Interviewer: Which surface of the target does this binder cover?

Designer: The target is a Caenorhabditis ribonuclease H. The 91-residue minibinder covers a loop rich in aromatic and hydrophobic side chains, plus part of a neighbouring helix. The structures and binding effects, however plausible, are computed rather than measured.

Interviewer: The target sequence is: MSNSKHAVINIDGACINQGLSNAKAGYGVHWGENHQNNLSGRVVGDQDNNRGELTGANQALKQVNTTYYPIDFHLESVKPQAASQGYTHVTLRSDSTYVRDAIAGASGFQSASPANRDLMQSIHDLSKGGRMTVHYEHVSGHSGDAGNDAAHRLATEGAKK

The starting binder is: DEFFRNLSAEERERYVEEGYAAMKERVAEFGGDPEDALTLEELRKIVGPPGTTLEEVAKRFKERFDEAPPSERHIVQHEFNGFMDVVVKSQ

Co-folded model of the target and the binder:
């Protein structure tokens, strides 16, 4: 199969009252405007912006690896089976160097933040699964990039849940 | 499909209950509010009485998918995936 399928996914985190005892962090995953795979949710664990970005990246990688049953299949012709989505490449667009380091498996990520090692290890493992090529693309936060802005809105909404 | 059609009422209810749990778990994992997902009673109606085929169940999920706003269609897809995982793994 010589066909390629590339997902470009924007990731952001947000944290209400960061640094305070009542901090609430969220994450946003933006595939495109009104895309069915867009995610907005609460961070589990420490409530800070960095963990929000890592949560979003982890969720995006789980999404591209998820199999699904075609919702419009016909049973008389085909037995129901889960199907991969067929992605060969995924690019995570983010301003988080922790996401970059987790994808690359940089030797330093194990010492960067003990609190976030679980997510960084999961991102690394998902990136090295061997079924697709995972790329990191840096996007400066608040740069006016439409995809990054959309991911930030989803992250802010997620923090309020 | 003949397997699902011939399930007893008791077996169908077990699939309803297990499918409900699986779909709620999957919706929660992938960014849904579990309260936005189908209720147990709604899933029971989709699964239907003895004699309902798996294809008919799938069509009911498809109708739900097509009627949902684009921003909510992932919820329906994950509801279906959760239910189908239970049905397929039982074979």

Do p.His74Asn and p.Phe80Leu together make this binder stickier?

Designer: Yes, it is predicted to be stickier, and becomes the current lead. Binder Leu80 rests against target Tyr69, Ile71 and Phe73, as phenylalanine did, while binder Asn74 only grazes target Gln36. Elsewhere, binder Arg26 gains hydrogen bonds to target Thr66 and Thr67. Neither mutation can take the credit alone.

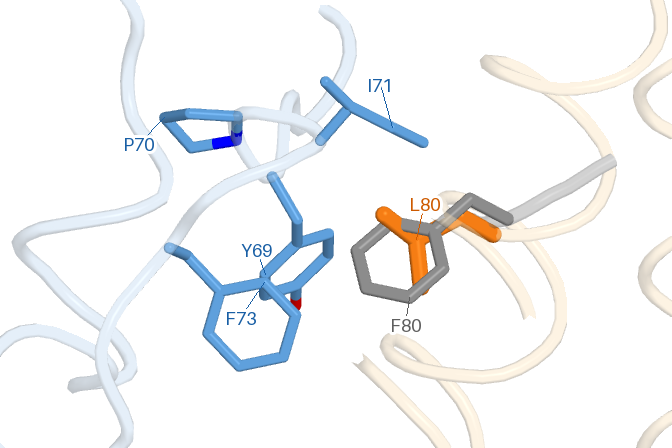
p.Phe80Leu, old side chain gray and new orange, with target Tyr69, Ile71 and Phe73 in blue. Only one of the repeated predictions is pictured each time, with dashes for its possible hydrogen bonds; the text counts only contacts that most of the models share.

Interviewer: Is p.Phe30Asn an upgrade on that?

Designer: Yes, a predicted upgrade, and it is carried forward. Phenylalanine touched target Leu39, Lys62, Gln63 and Thr66; the smaller, polar asparagine keeps only Thr66. Binder Met84 regains target Pro80, but binder Glu29 loses its salt bridge to target Lys62. These contacts don't readily explain the gain.

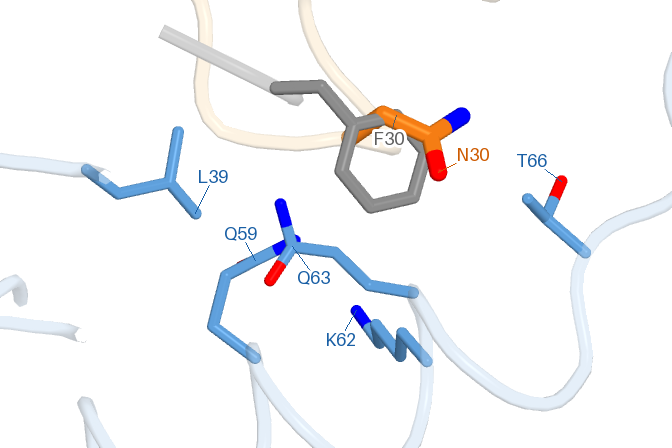
p.Phe30Asn beside target Leu39, Lys62, Gln63 and Thr66.

Interviewer: How would binding shift with p.Asn81Ala and p.Asp85Glu?

Designer: It would likely weaken greatly. Binder Asn81 and Asp85 both hydrogen-bond to target Tyr69 in the current lead, whereas this design has no reliable placement. Alanine cannot replace asparagine's side-chain bond, and glutamate may be too long.

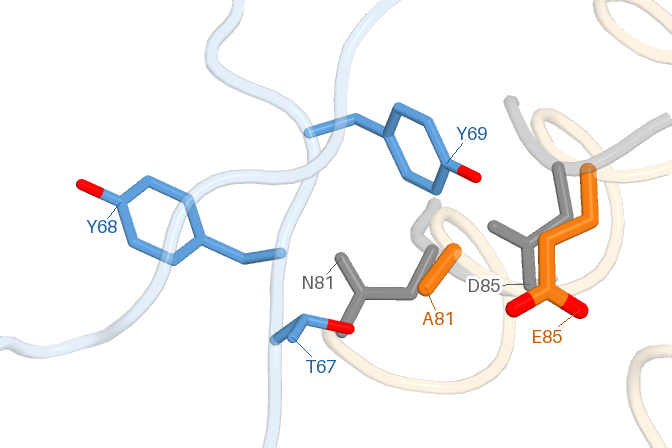
p.Asn81Ala and p.Asp85Glu near target Thr67, Tyr68 and Tyr69.

Interviewer: Are p.Asn30Leu and p.Gly31Phe deleterious?

Designer: Yes, severely so in the prediction. Binder Asn30 touched target Thr66, and Gly31, in a binder loop, skimmed target Tyr27, Leu39 and Gln59. Now no convincing complex forms. A ring replacing glycine may crowd that surface or strain the loop.

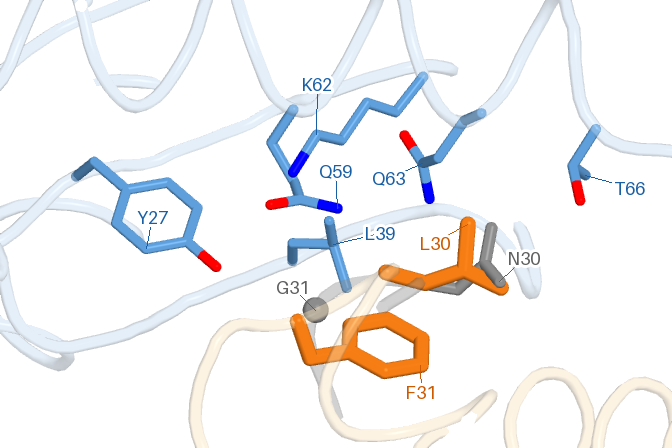
p.Asn30Leu and p.Gly31Phe overlaid on the earlier pose, near target Tyr27, Leu39 and Thr66.

Interviewer: Does p.Gln77Arg undermine what the current lead does well?

Designer: Yes, predicted binding falls sharply. Arginine still leans on target Tyr68 but loses glutamine's hydrogen bond to the target Tyr69 backbone. Binder Leu80 also loses that tyrosine, suggesting a looser hold on the loop.

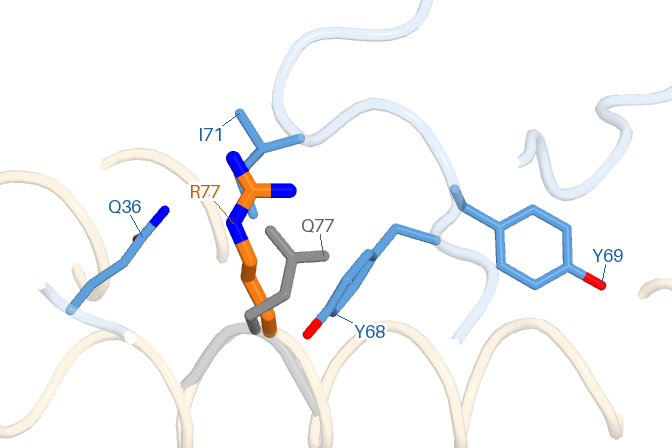
p.Gln77Arg beside target Tyr68 and Tyr69.

Interviewer: Do p.Gly31Leu and p.Met84Ile make the binder stickier?

Designer: No, it is modelled as far less sticky, and its placement is uncertain. Binder Met84 lay against target Tyr69, Phe73 and Pro80. Branched isoleucine may fit there less well than flexible methionine, though losing the glycine could also be responsible.

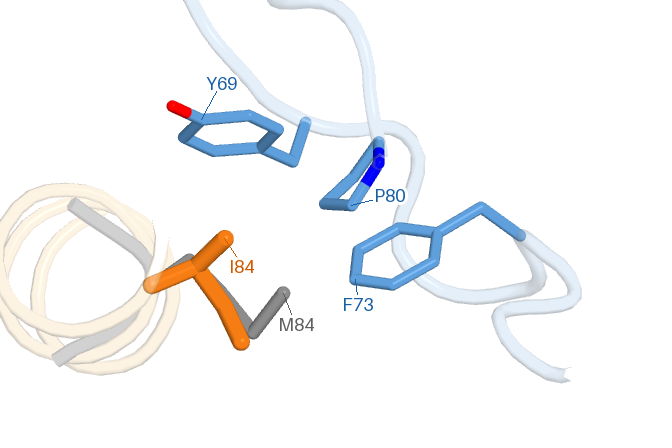
p.Met84Ile among target Tyr69, Phe73 and Pro80.

Interviewer: Is combining p.Ala9Pro, p.Asn30Phe and p.Gln77Arg an upgrade?

Designer: No, it is a large predicted downgrade, without a dependable bound structure. Binder Ala9 had no steady target contact, but proline could disturb its helix. The design also gives up binder Gln77, which bonded to the target backbone.

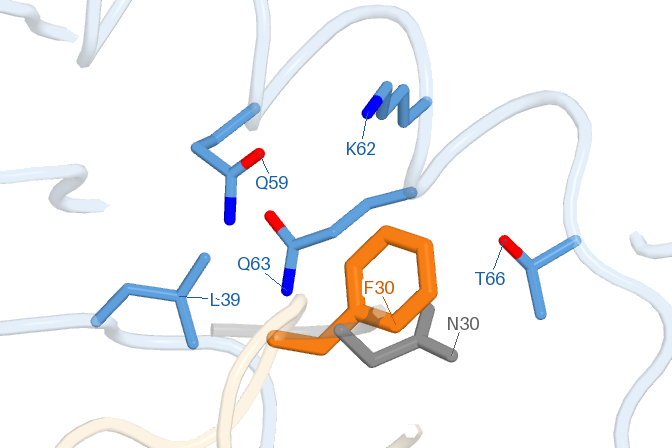
p.Asn30Phe near target Lys62, Gln63 and Thr66.

Interviewer: How would binding shift with p.Leu80Phe?

Designer: It would probably not shift, so leucine stays. Both side chains meet target Tyr69, Ile71 and Phe73, a hydrophobic patch that apparently accepts either. This hints that p.His74Asn mattered more in the first design, although binder position 30 has changed since.

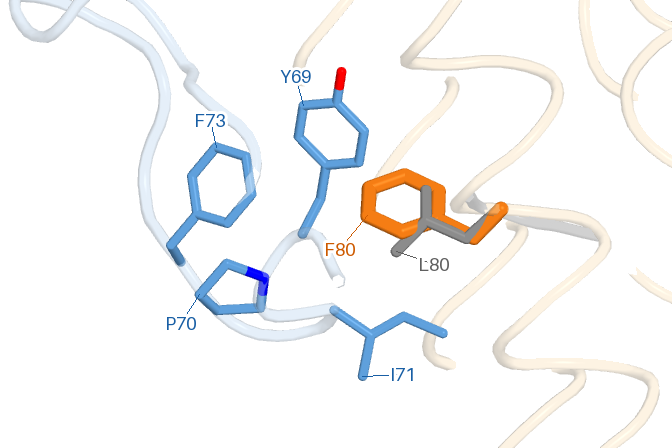
p.Leu80Phe against target Tyr69, Ile71 and Phe73.

Interviewer: Are p.Asn30Ser, p.Gly31Leu and p.Arg73Leu deleterious?

Designer: Yes, they are computed to be strongly deleterious, leaving no trustworthy arrangement. Binder Arg73 only brushed target Gln36, so little direct contact is at stake there. Replacing binder Gly31 is again a suspect, but remains entangled with other mutations.

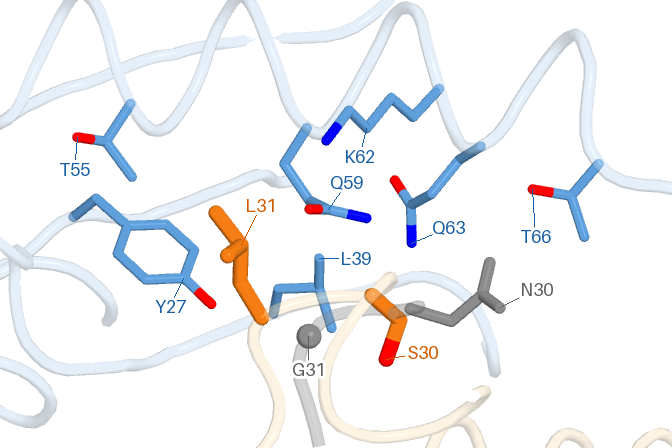
p.Asn30Ser and p.Gly31Leu near target Tyr27, Leu39, Gln59 and Thr66.

Interviewer: Do p.Glu29Lys and p.Pro70Leu undermine the current lead?

Designer: Yes, badly, according to the prediction, and the docking becomes uncertain. Binder Glu29 lay near target Lys62, which could repel an incoming lysine. Binder Pro70 touched target Asn34, and its ring may have stiffened the binder's loop.

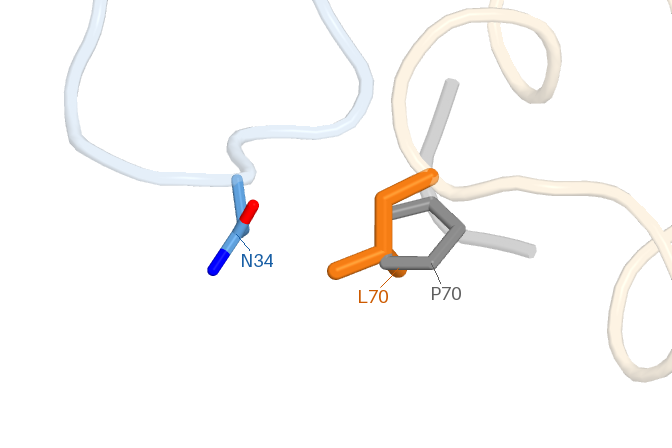
p.Pro70Leu beside target Asn34.

Interviewer: Do p.Gly31Glu and p.Asn81Gly make it stickier?

Designer: No, it is expected to be much less sticky, with no settled position. Glutamate brings charge near hydrophobic target Leu39. Glycine at binder position 81 removes the amide that bonded to the target Tyr69 backbone, and may loosen its own helix.

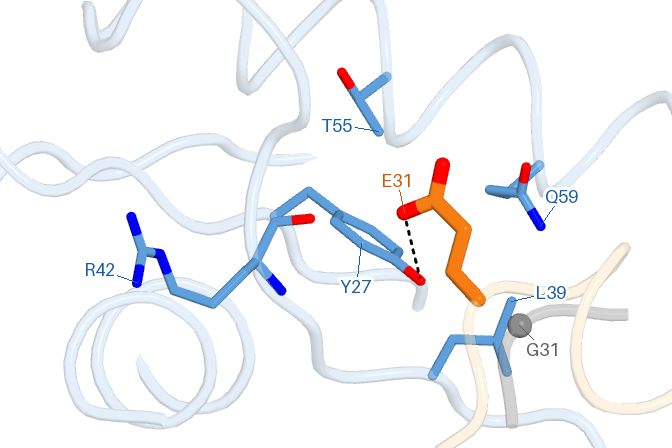
p.Gly31Glu near target Tyr27, Leu39, Arg42 and Gln59.

Interviewer: Is p.Phe65Leu an upgrade?

Designer: No, it is a steep predicted downgrade. Phe65, on binder helix 4, pressed against target Gln36 and Ile71; with leucine, no credible complex emerges. Hydrophobicity alone seems insufficient, so the ring's reach or flat shape probably matters.

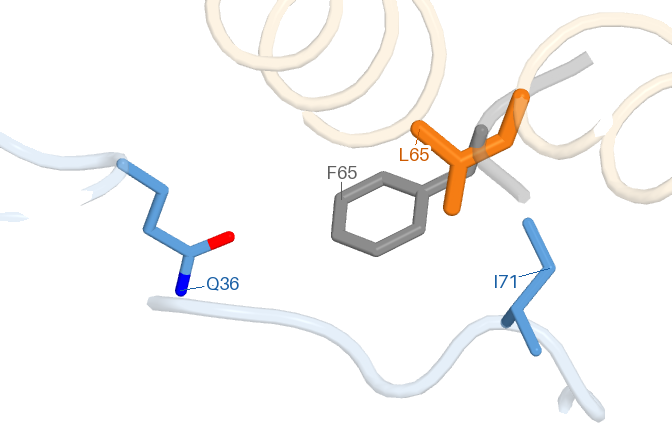
p.Phe65Leu beside target Gln36 and Ile71.

Interviewer: How would binding shift with p.Asp85Glu alone?

Designer: It would likely weaken a great deal. Aspartate hydrogen-bonded to target Tyr69, which glutamate scarcely touches, and binder Asn30 loses target Thr66. The charge is unchanged, so the extra methylene probably misplaces the carboxylate.

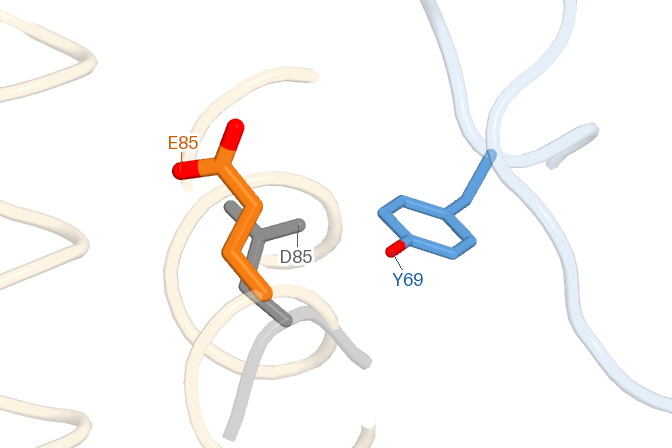
p.Asp85Glu beside target Tyr69.

Interviewer: Is p.Glu29Ile deleterious?

Designer: Yes, predicted binding weakens, though less drastically. Glutamate made only glancing contact, while isoleucine nestles against target Lys62 and Gln63, and new contacts appear elsewhere. However, binder Arg26 loses its bond to the target Thr67 backbone, and binder Asn30 leaves target Thr66. Those losses may outweigh the gains.

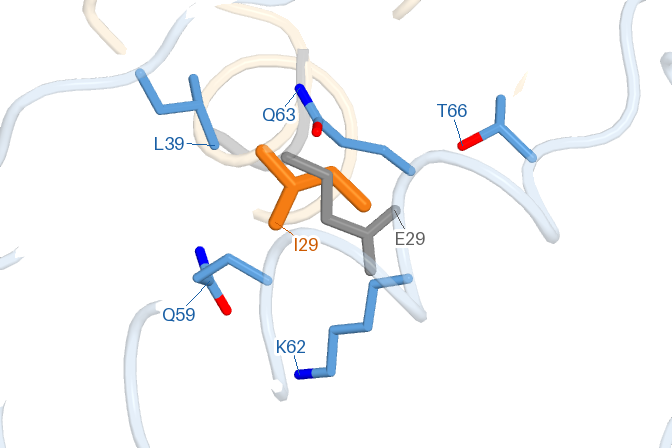
p.Glu29Ile near target Lys62 and Gln63, with the old binder overlaid on the new pose.

Interviewer: Do p.Gln77Met and p.Leu80Ala undermine the current lead?

Designer: Yes, modelled binding is far poorer, with no clear placement. Methionine lacks glutamine's hydrogen-bonding amide, and alanine is probably too short to cover target Tyr69, Ile71 and Phe73. Either loss could be responsible.

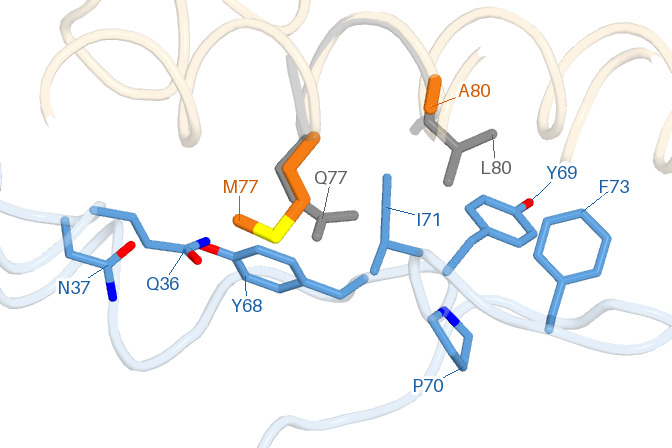
p.Gln77Met and p.Leu80Ala overlaid on the earlier pose, near target Tyr68, Tyr69, Ile71 and Phe73.

Interviewer: Do p.Phe65Leu and p.Asn81Ser make it stickier?

Designer: No, it is predicted to be far less sticky, and cannot be placed reliably. Serine may not reach the target Tyr69 backbone as asparagine did, but p.Phe65Leu is damaging by itself, so serine's effect is unknown.

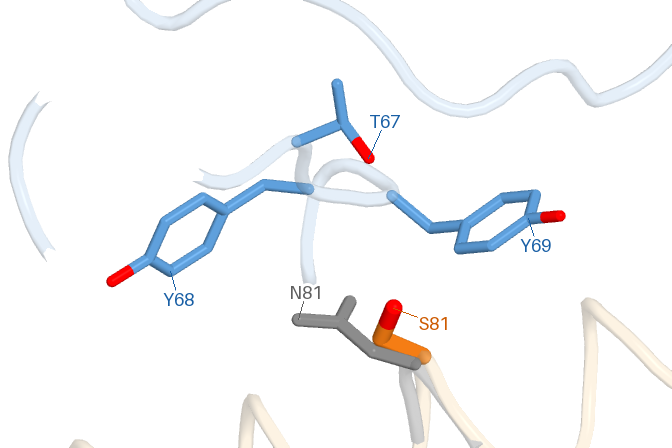
p.Asn81Ser overlaid on the earlier pose, near target Thr67, Tyr68 and Tyr69.

Interviewer: Is combining p.Asn30Phe, p.Gly32Leu and p.Gln77Arg an upgrade?

Designer: Yes, a predicted upgrade, and it becomes the current lead. Binder Leu32 reaches target Leu39, where glycine had no steady contact. Binder Phe30 meets target Lys62 and Thr66, and binder Arg77 rests on target Tyr68. Binder Ser71 and Asn74 also gain contacts with target Asn34 and Gln36, respectively. Phenylalanine and arginine fare worse at these positions in earlier designs, so the hydrophobic leucine pairing plausibly tips the balance, but no design tests it alone.

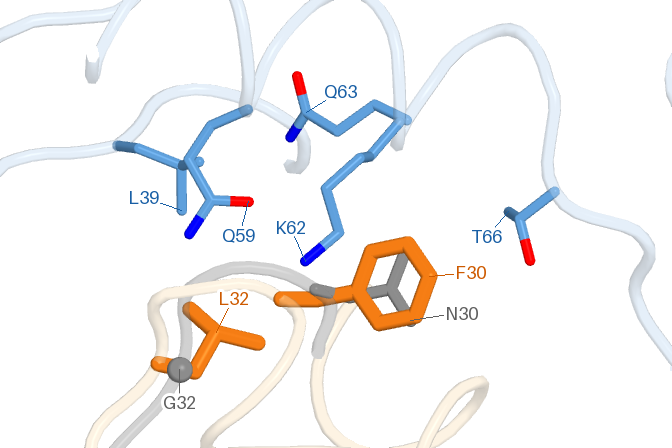
p.Asn30Phe and p.Gly32Leu near target Leu39, Lys62 and Thr66.

Interviewer: Which design is best overall?

Designer: That one, which is predicted to bind far better than the start, with a confidently modelled interface. It carries p.Gly32Leu, p.His74Asn, p.Gln77Arg and p.Phe80Leu, and position 30 is back to phenylalanine.

Its sequence is: DEFFRNLSAEERERYVEEGYAAMKERVAEFGLDPEDALTLEELRKIVGPPGTTLEEVAKRFKERFDEAPPSERNIVRHELNGFMDVVVKSQ

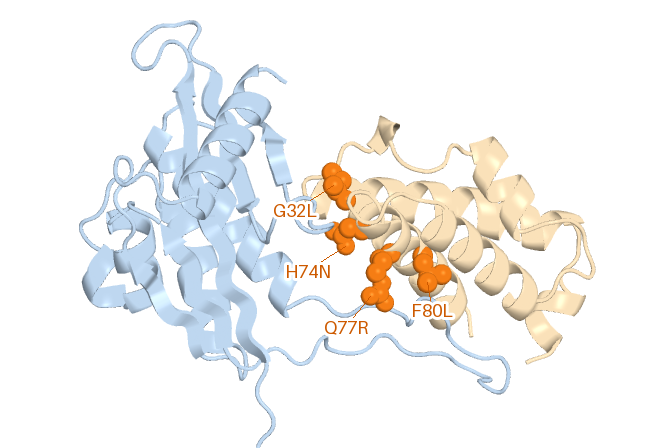
The final complex, target pale blue and binder pale orange, with side chains that differ from the start as orange spheres.

Interviewer: So what does this target want from a binder?

Designer: The predictions favor hydrophobic cover over target Tyr69, Ile71 and Phe73, supplied by the binder's aromatic Phe65, leucine or phenylalanine at 80, and Met84. They also favor short polar side chains, binder Asn81 and Asp85, hydrogen-bonding to target Tyr69, with binder Arg26 holding target Thr66 and Thr67. At the edge, they favor binder Leu32 against target Leu39, in combination with binder Phe30 and Arg77.

They argue against p.Phe65Leu, p.Asp85Glu, p.Glu29Ile, and p.Gln77Arg on its own. Every design replacing binder Gly31 or Asn81 also fares much worse, so both look worth keeping, although neither is ever changed alone.